# Fitting a nanobody to the loop and helices of a four helix bundle protein

The surface covered by this nanobody consisted of a short loop, parts of the helices on either side of it, and a neighboring lysine. It mixed acidic and polar side chains with a few hydrophobic ones. The target was a four helix bundle protein from Bacteroidota, and the sequence used may be just one domain of it.

Target sequence: MFPFEQLEVYKKAYSANQKVYRLLKEKSTIPPFVKNQLGRACLSIMLNIAEGSAKVSARDRKNFFVIARGSAFECSALINFLYDEGEVTDILKVELYSAFDEISRMLFTMIRNLNN

Starting nanobody: QVQLVESGGGSVQAGGSLRLSCAASGSISSFRSMGWFRQAPGKEREGVAALLVKDGTTYYADSVKGRFTVSLDNAKNTVYLQMNSLKPEDTALYYCAAEPKSKYRSGGGGYPAYWGQGTQVTVSA

A model of the two together, with the target as the first chain:
Amino acid sequence: MFPFEQLEVYKKAYSANQKVYRLLKEKSTIPPFVKNQLGRACLSIMLNIAEGSAKVSARDRKNFFVIARGSAFECSALINFLYDEGEVTDILKVELYSAFDEISRMLFTMIRNLNN
Amino acid sequence: QVQLVESGGGSVQAGGSLRLSCAASGSISSFRSMGWFRQAPGKEREGVAALLVKDGTTYYADSVKGRFTVSLDNAKNTVYLQMNSLKPEDTALYYCAAEPKSKYRSGGGGYPAYWGQGTQVTVSA
């Protein structure tokens, strides 16, 4: 078991990614370029958490977590856009927005702790 | 302006079924999404099941997937929630909710604009 697999922020990012994956697999009316952008942004969250957790220096870890947090913001923006365009239900929007908001808050705390 | 009226709640034994109905006072073609939320005592309100009015795409919370079915009757302006294999943890006040087709973004959180008064579902062990 890799250490990042026990991080709560990684588990939440993985779960959010599963929901996005299902959305993108099942919703054929979303234009491909939007699907690609959301898919890449969502994967970037969990992958940068995993890679950052492997770094020895605090500065390197922080850089990866900053990227992951930015990707959570990008995902939130894309989900809101898809919701406004009628591609995402109220329930899925609430679930994903809440998940990305929580992930962003956890990453913020982790980043601040690395500045000490 | 829009009124949502739930019905079909009640008490049932675990393993039983109930069908909730939600009648809308206006045309459901004016909505982007309709669905069901629930709130158990002492807990936060959570999404249960929803559909997109435009194309019928459905979404279910993981806790109810495979047991609950949301559907729409356009002619009756009514959305339904068929609840099968009910469990005591499904006990809650169930709300019908709807989001209008609006150019205005609802902002953070994204809860629907219109809500019914709720109908109680009680599942005994």

All structures and binding effects described here came from computation, and none was measured. Residues are numbered sequentially along each chain, so the nanobody's numbers follow no antibody scheme.

In the starting model, the binder's CDR2 lay across target Lys27 and the stretch from Gly86 to Glu95. CDR1 met target Tyr83, Asp84 and Asp90, while CDR3 reached as far as Lys93 and Val94. At each step, a script made one or two swaps in the running best, and the variant was compared with it.

## 1. R32S and Y59E

Together, R32S in CDR1 and Y59E in CDR2 were predicted to diminish binding. Binder Arg32 had hydrogen bonded to the backbone of target Tyr83 and Asp84. Binder Tyr59 had rested against target Thr89, Ile91, Leu92 and Glu95, with a hydrogen bond to Glu95.

The variant could not be placed reliably on the target. Serine lacks arginine's reach, and glutamate would bring a negative charge toward Glu95, but the paired swaps left the blame unassigned. The starting design remained the running best.

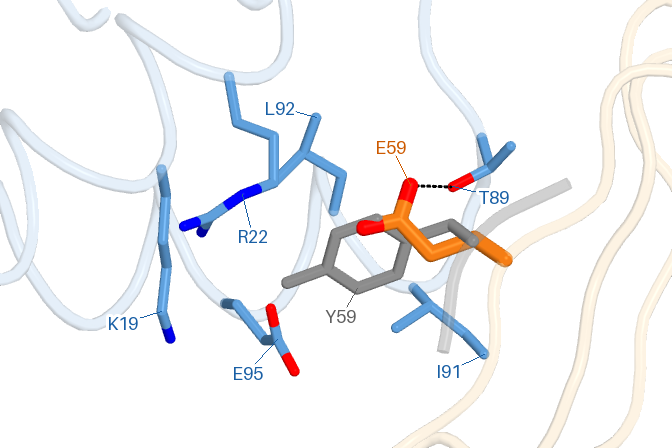
Y59E is shown with the old side chain in gray, the new one in orange, and target residues including Thr89, Ile91, Leu92 and Glu95 in blue. The close-ups each come from a single predicted structure, whose polar contacts are dashed; the text goes by what most predictions agree on, which may be fewer bonds.

## 2. Y59G

On its own, Y59G ranked lower than the running best and was dropped. Glycine removed both the ring that had covered target Ile91 and Leu92 and the hydroxyl available to Glu95, and no dependable pose emerged. Tyrosine probably suited this spot because it could serve hydrophobic and polar neighbors at once.

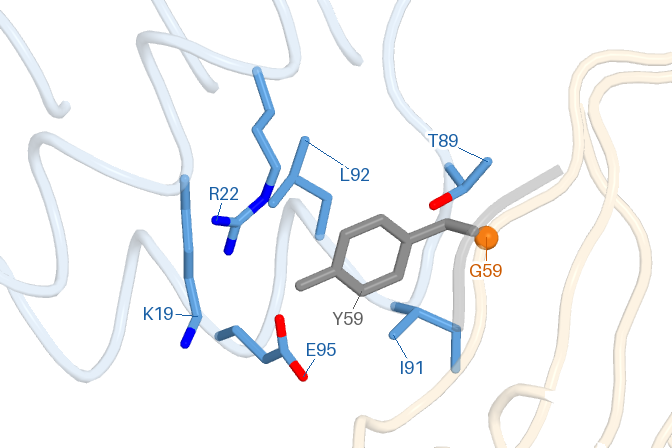
Y59G is shown with target residues including Thr89, Ile91, Leu92 and Glu95.

## 3. A50D

The CDR2 swap A50D was predicted to boost binding greatly. Binder Ala50 had simply nestled against target Thr89 and Ile91. Asp50 kept those contacts and added hydrogen bonds to Thr89 and to the backbone of Asp90 and Ile91.

An acid next to target Asp90 might look like a poor choice. However, backbone NH groups at the start of a helix often lack partners, and a carboxylate accepts their hydrogen bonds well. That benefit plausibly outweighed the repulsion.

Elsewhere, binder Arg32 gave up target Asp84 and gained a hydrogen bond to Tyr83, binder Glu99 lost contact with Tyr83, and the backbone of binder Gly108 bonded to target Lys93. This variant became the running best.

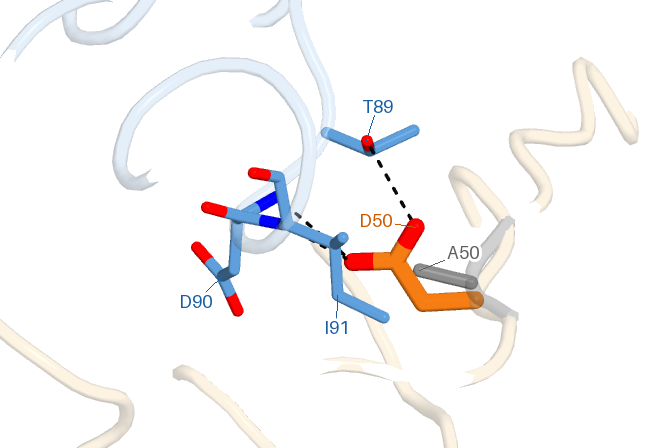
A50D is shown with target Thr89, Asp90 and Ile91.

## 4. R105Y

With R105Y in CDR3, the ranking was essentially unchanged. In the running best, binder Arg105 hydrogen bonded to target Tyr83, whereas the tyrosine only grazed Asn80 and Asp84. The bond from binder Gly108 to target Lys93 also disappeared. Neither bond seemed essential, and the swap was not kept.

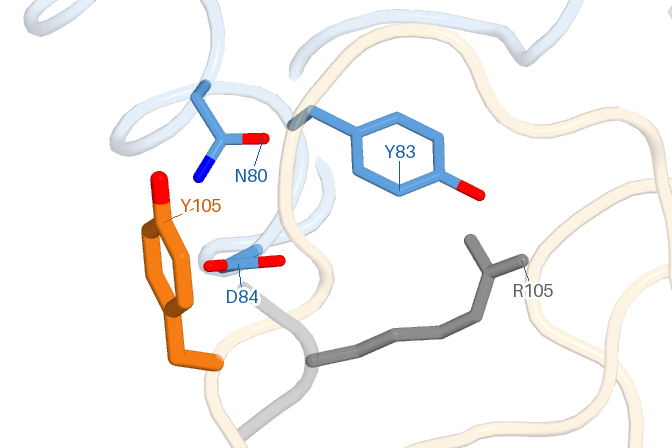
R105Y is shown with target Asn80, Tyr83 and Asp84.

## 5. R32D and E99N

Combining R32D in CDR1 with E99N in CDR3 was computed to be about neutral. Binder Arg32 had touched target Tyr83 and Gly86 and hydrogen bonded to Tyr83, but Asp32 found no lasting partner. Binder Glu99 had sat against the like-charged target Asp90, and neutral Asn99 hydrogen bonded to both Asp90 and Tyr83.

A loss at one position may have offset a gain at the other, though neither swap was tested alone. Both were left behind.

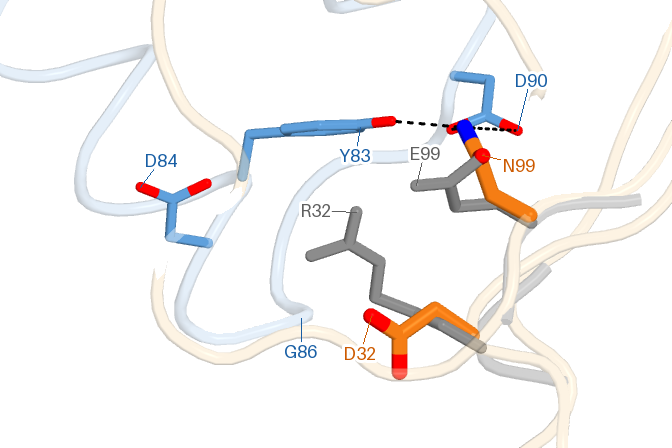
E99N and R32D are shown with target Tyr83, Asp84, Gly86 and Asp90.

## 6. Y104R and G109P

The CDR3 pair Y104R and G109P was expected to enhance affinity. Binder position 104 made no steady contact with the target as either tyrosine or arginine. Binder Gly109 had only brushed target Val94 and Tyr97, whereas Pro109 leaned on Tyr97 and formed a backbone-to-backbone hydrogen bond with Val94. The backbone of binder Gly110 also gained a bond to target Tyr83.

Proline restricts a flexible, glycine-rich loop, and its ring fits well against aromatic side chains. That offered a plausible explanation, but an indirect contribution from Arg104 could not be excluded. Both swaps joined Asp50 in the running best.

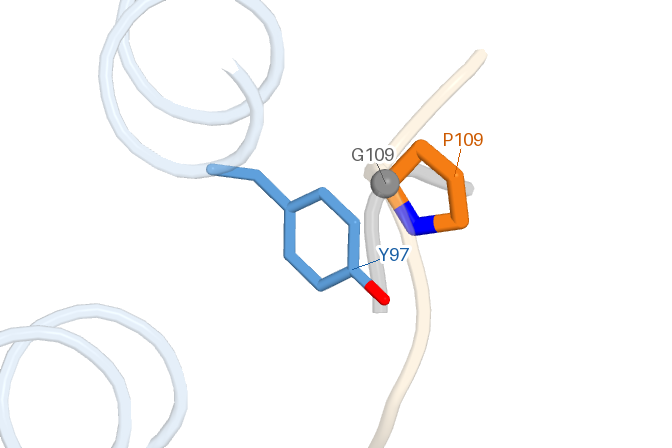
G109P is shown with target Tyr97.

## 7. D50N

D50N was predicted to destabilize the complex severely and was discarded. The hydrogen bonds from binder Asp50 to target Thr89 and the backbone of Asp90 and Ile91 gave way to a model with no trustworthy pose. Asparagine has almost the same shape as aspartate, but it is uncharged and trades an accepting oxygen for a donating NH2. The result suggested that the site favored the carboxylate itself.

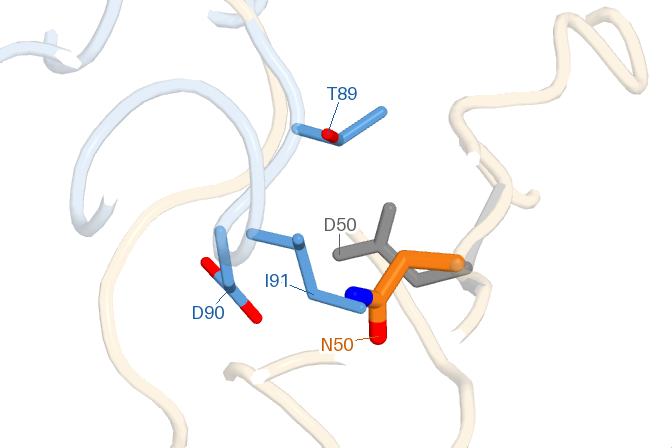
D50N, laid onto the earlier design's pose, is shown with target Thr89, Asp90 and Ile91.

## 8. D50T and K103N

A variant carrying D50T and the CDR3 swap K103N ranked far lower. Binder Lys103 had lain against target Asp84, and Asp50 had bonded to the stretch from Thr89 to Ile91. After the swaps, the nanobody's placement was uncertain. Threonine's short, neutral side chain was probably a poor substitute for the carboxylate, although the share due to K103N was unknown. Neither swap was retained.

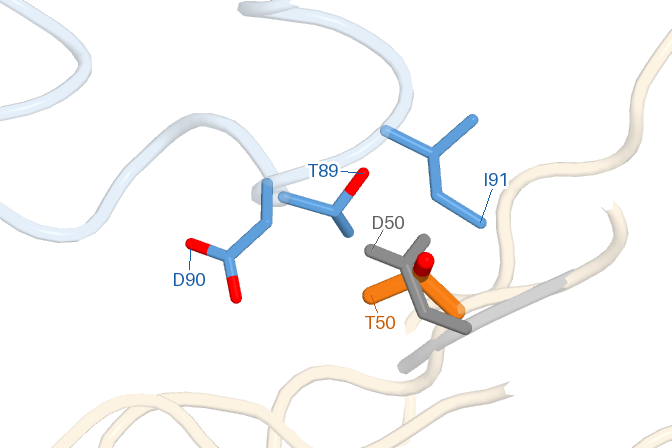
D50T, laid onto the earlier design's pose, is shown with target Thr89, Asp90 and Ile91.

## 9. S33T and T57P

S33T in CDR1 and T57P in CDR2 were jointly computed to be unfavorable. Binder Ser33 had hydrogen bonded to target Asp90, while Thr33 touched Thr89 and Asp90 without that bond. Binder position 57 stayed against target Lys27 as either residue.

Threonine's extra methyl group may have turned the hydroxyl away, or proline may have strained CDR2. The pair could not distinguish these possibilities, and the running best stood.

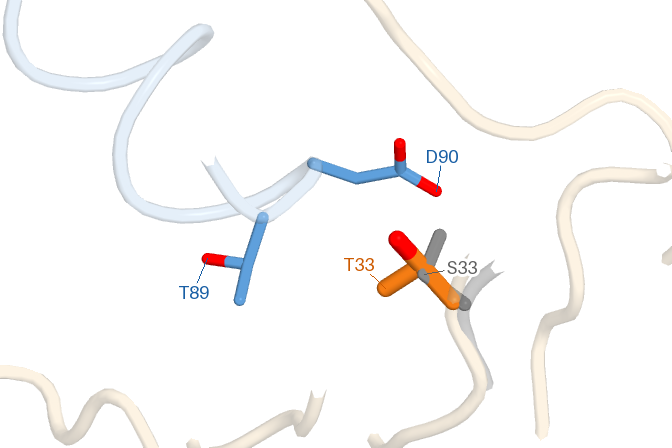
S33T is shown with target Thr89 and Asp90.

## 10. G107N

G107N in CDR3 made no appreciable difference to predicted binding. Binder Gly107 had only skimmed target Asn80, and the asparagine made no consistent contact, although neighboring binder Ser106 came to rest against target Tyr83. The new side chain apparently had little to engage, and it was not carried forward.

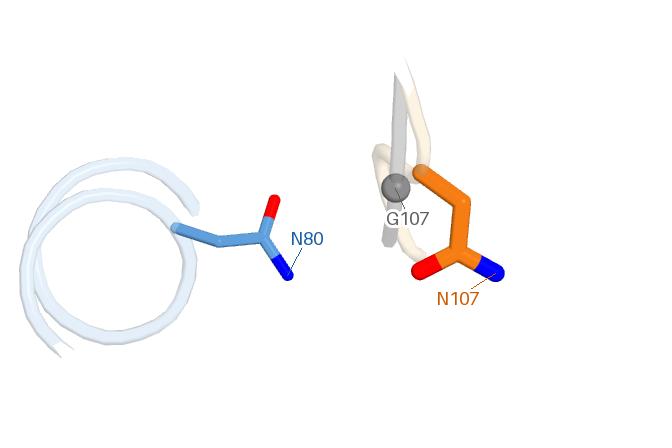
G107N is shown with target Asn80.

## 11. L52D

The CDR2 swap L52D was expected to reduce affinity sharply. Binder Leu52 had fitted against Glu87 and Thr89 in the target's loop. Asp52 instead formed a salt bridge with target Lys27, while binder Thr57 lost its contact with Lys27 and binder Tyr59 lost its contact with Thr89.

The salt bridge apparently could not make up for the lost packing, perhaps because exposed charges are already well satisfied by water. Leucine stayed.

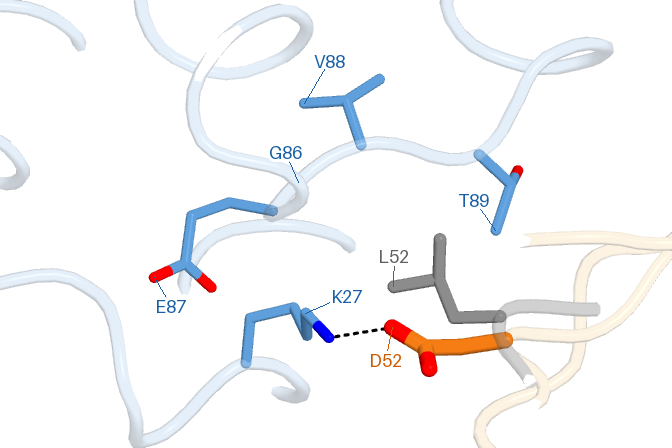
L52D is shown with target Lys27 and the loop from Gly86 to Thr89.

## 12. G107W

G107W ranked about level with the running best. Despite its bulk, binder Trp107 made only the same glancing contact with target Asn80 as glycine had, and the backbone bond between binder Pro109 and target Val94 was lost. As with asparagine, the result suggested a tolerant position at the edge of the interface. Glycine was kept.

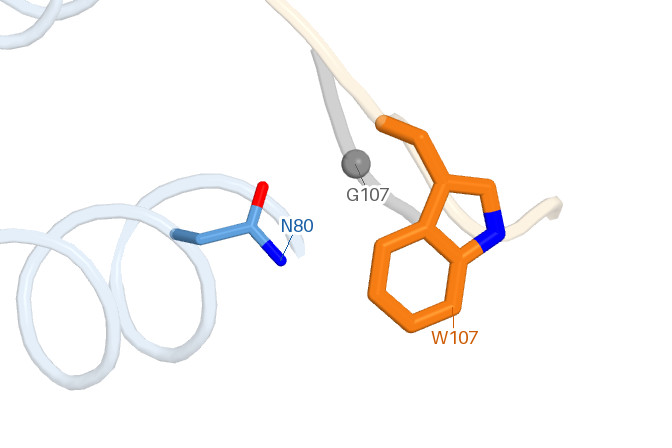
G107W is shown with target Asn80.

## 13. D50A

Restoring the original alanine with D50A was predicted to diminish binding greatly. A methyl group could not reproduce the hydrogen bonds from binder Asp50 to target Thr89, Asp90 and Ile91, and the model settled on no reliable pose. Even with Arg104 and Pro109 present, the design seemed to depend on the aspartate, so the reversal was rejected.

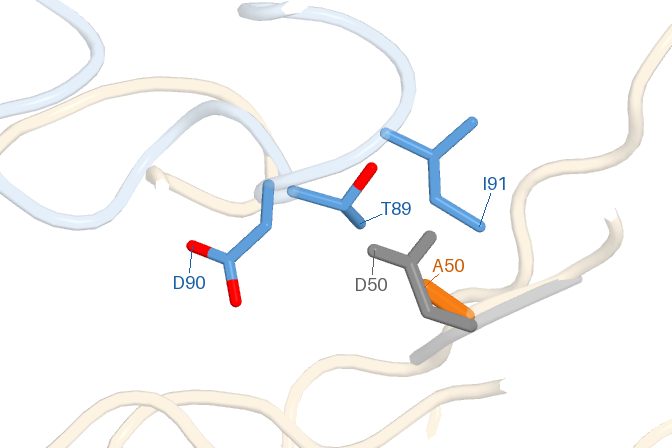
D50A, laid onto the earlier design's pose, is shown with target Thr89, Asp90 and Ile91.

## 14. D50A and K103S

Pairing D50A with K103S was computed to be highly unfavorable. The swaps removed the binder's carboxylate beside target Thr89 to Ile91 and its lysine against Asp84, and the placement was again uncertain. D50A alone had caused a large drop, so this step revealed little about position 103. The running best was unchanged.

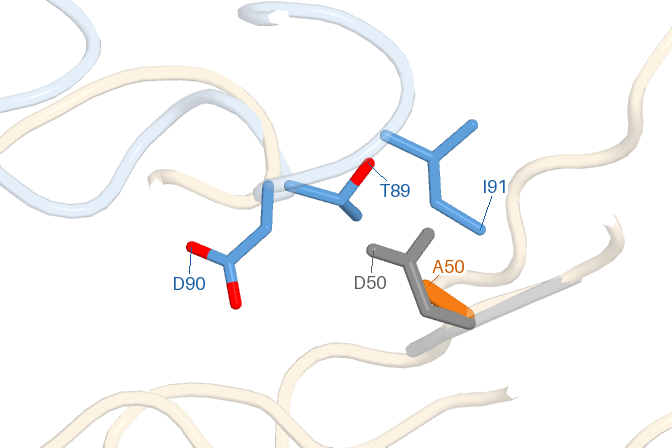
D50A, from the variant with K103S laid onto the earlier design's pose, is shown with target Thr89, Asp90 and Ile91.

## 15. D50Y

D50Y ranked far below the running best and was set aside. It yielded no credible pose in place of the one that binder Asp50 had supported at target Thr89, Asp90 and Ile91. Tyrosine may have crowded the site, but smaller replacements had also fared badly, making the missing carboxylate the simplest shared explanation.

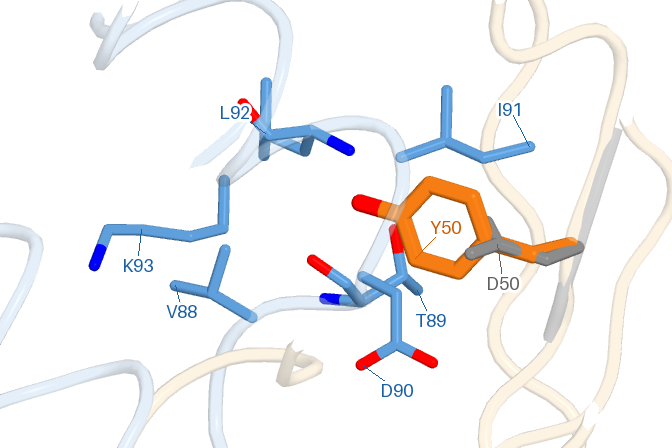
D50Y, laid onto the earlier design's pose, is shown with target residues Val88 through Lys93.

## The final design

The best design overall came from step 6 and carried A50D, Y104R and G109P. It ranked far higher than the starting nanobody, and its interface was predicted with confidence.

Final nanobody: QVQLVESGGGSVQAGGSLRLSCAASGSISSFRSMGWFRQAPGKEREGVADLLVKDGTTYYADSVKGRFTVSLDNAKNTVYLQMNSLKPEDTALYYCAAEPKSKRRSGGPGYPAYWGQGTQVTVSA

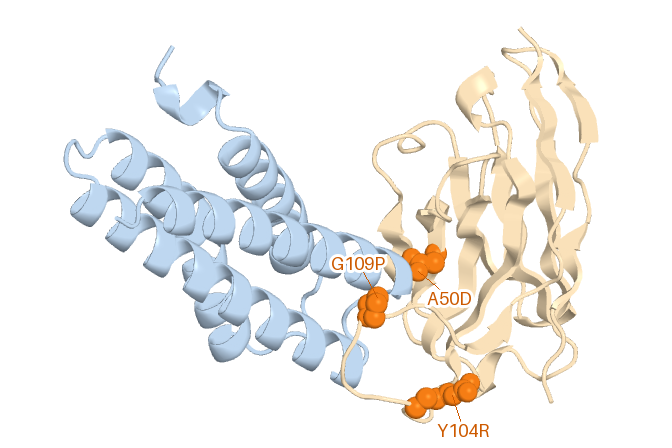
The whole final complex is shown with the target in pale blue, the binder in pale orange, and the side chains that differ from the start as orange spheres.

## What the target wanted from a binder

Above all, the predictions favored aspartate at binder position 50, hydrogen bonding to target Thr89 and the backbone of Asp90 and Ile91. Around it, they favored hydrophobic leucine at 52 against the target's loop, and tyrosine at 59 covering Ile91 and Leu92 while bonding to Glu95.

Support was less direct for a small hydroxyl side chain at binder position 33, facing target Asp90, and for proline at 109 against target Tyr97, with Arg104 alongside. Each was tested only as part of a pair. Binder positions 105 and 107 tolerated the replacements tried, without predicted benefit.

The changes to avoid, according to the predictions, were replacing the carboxylate at 50, even with its amide, stripping the ring from 59, and trading the packing at 52 for a salt bridge.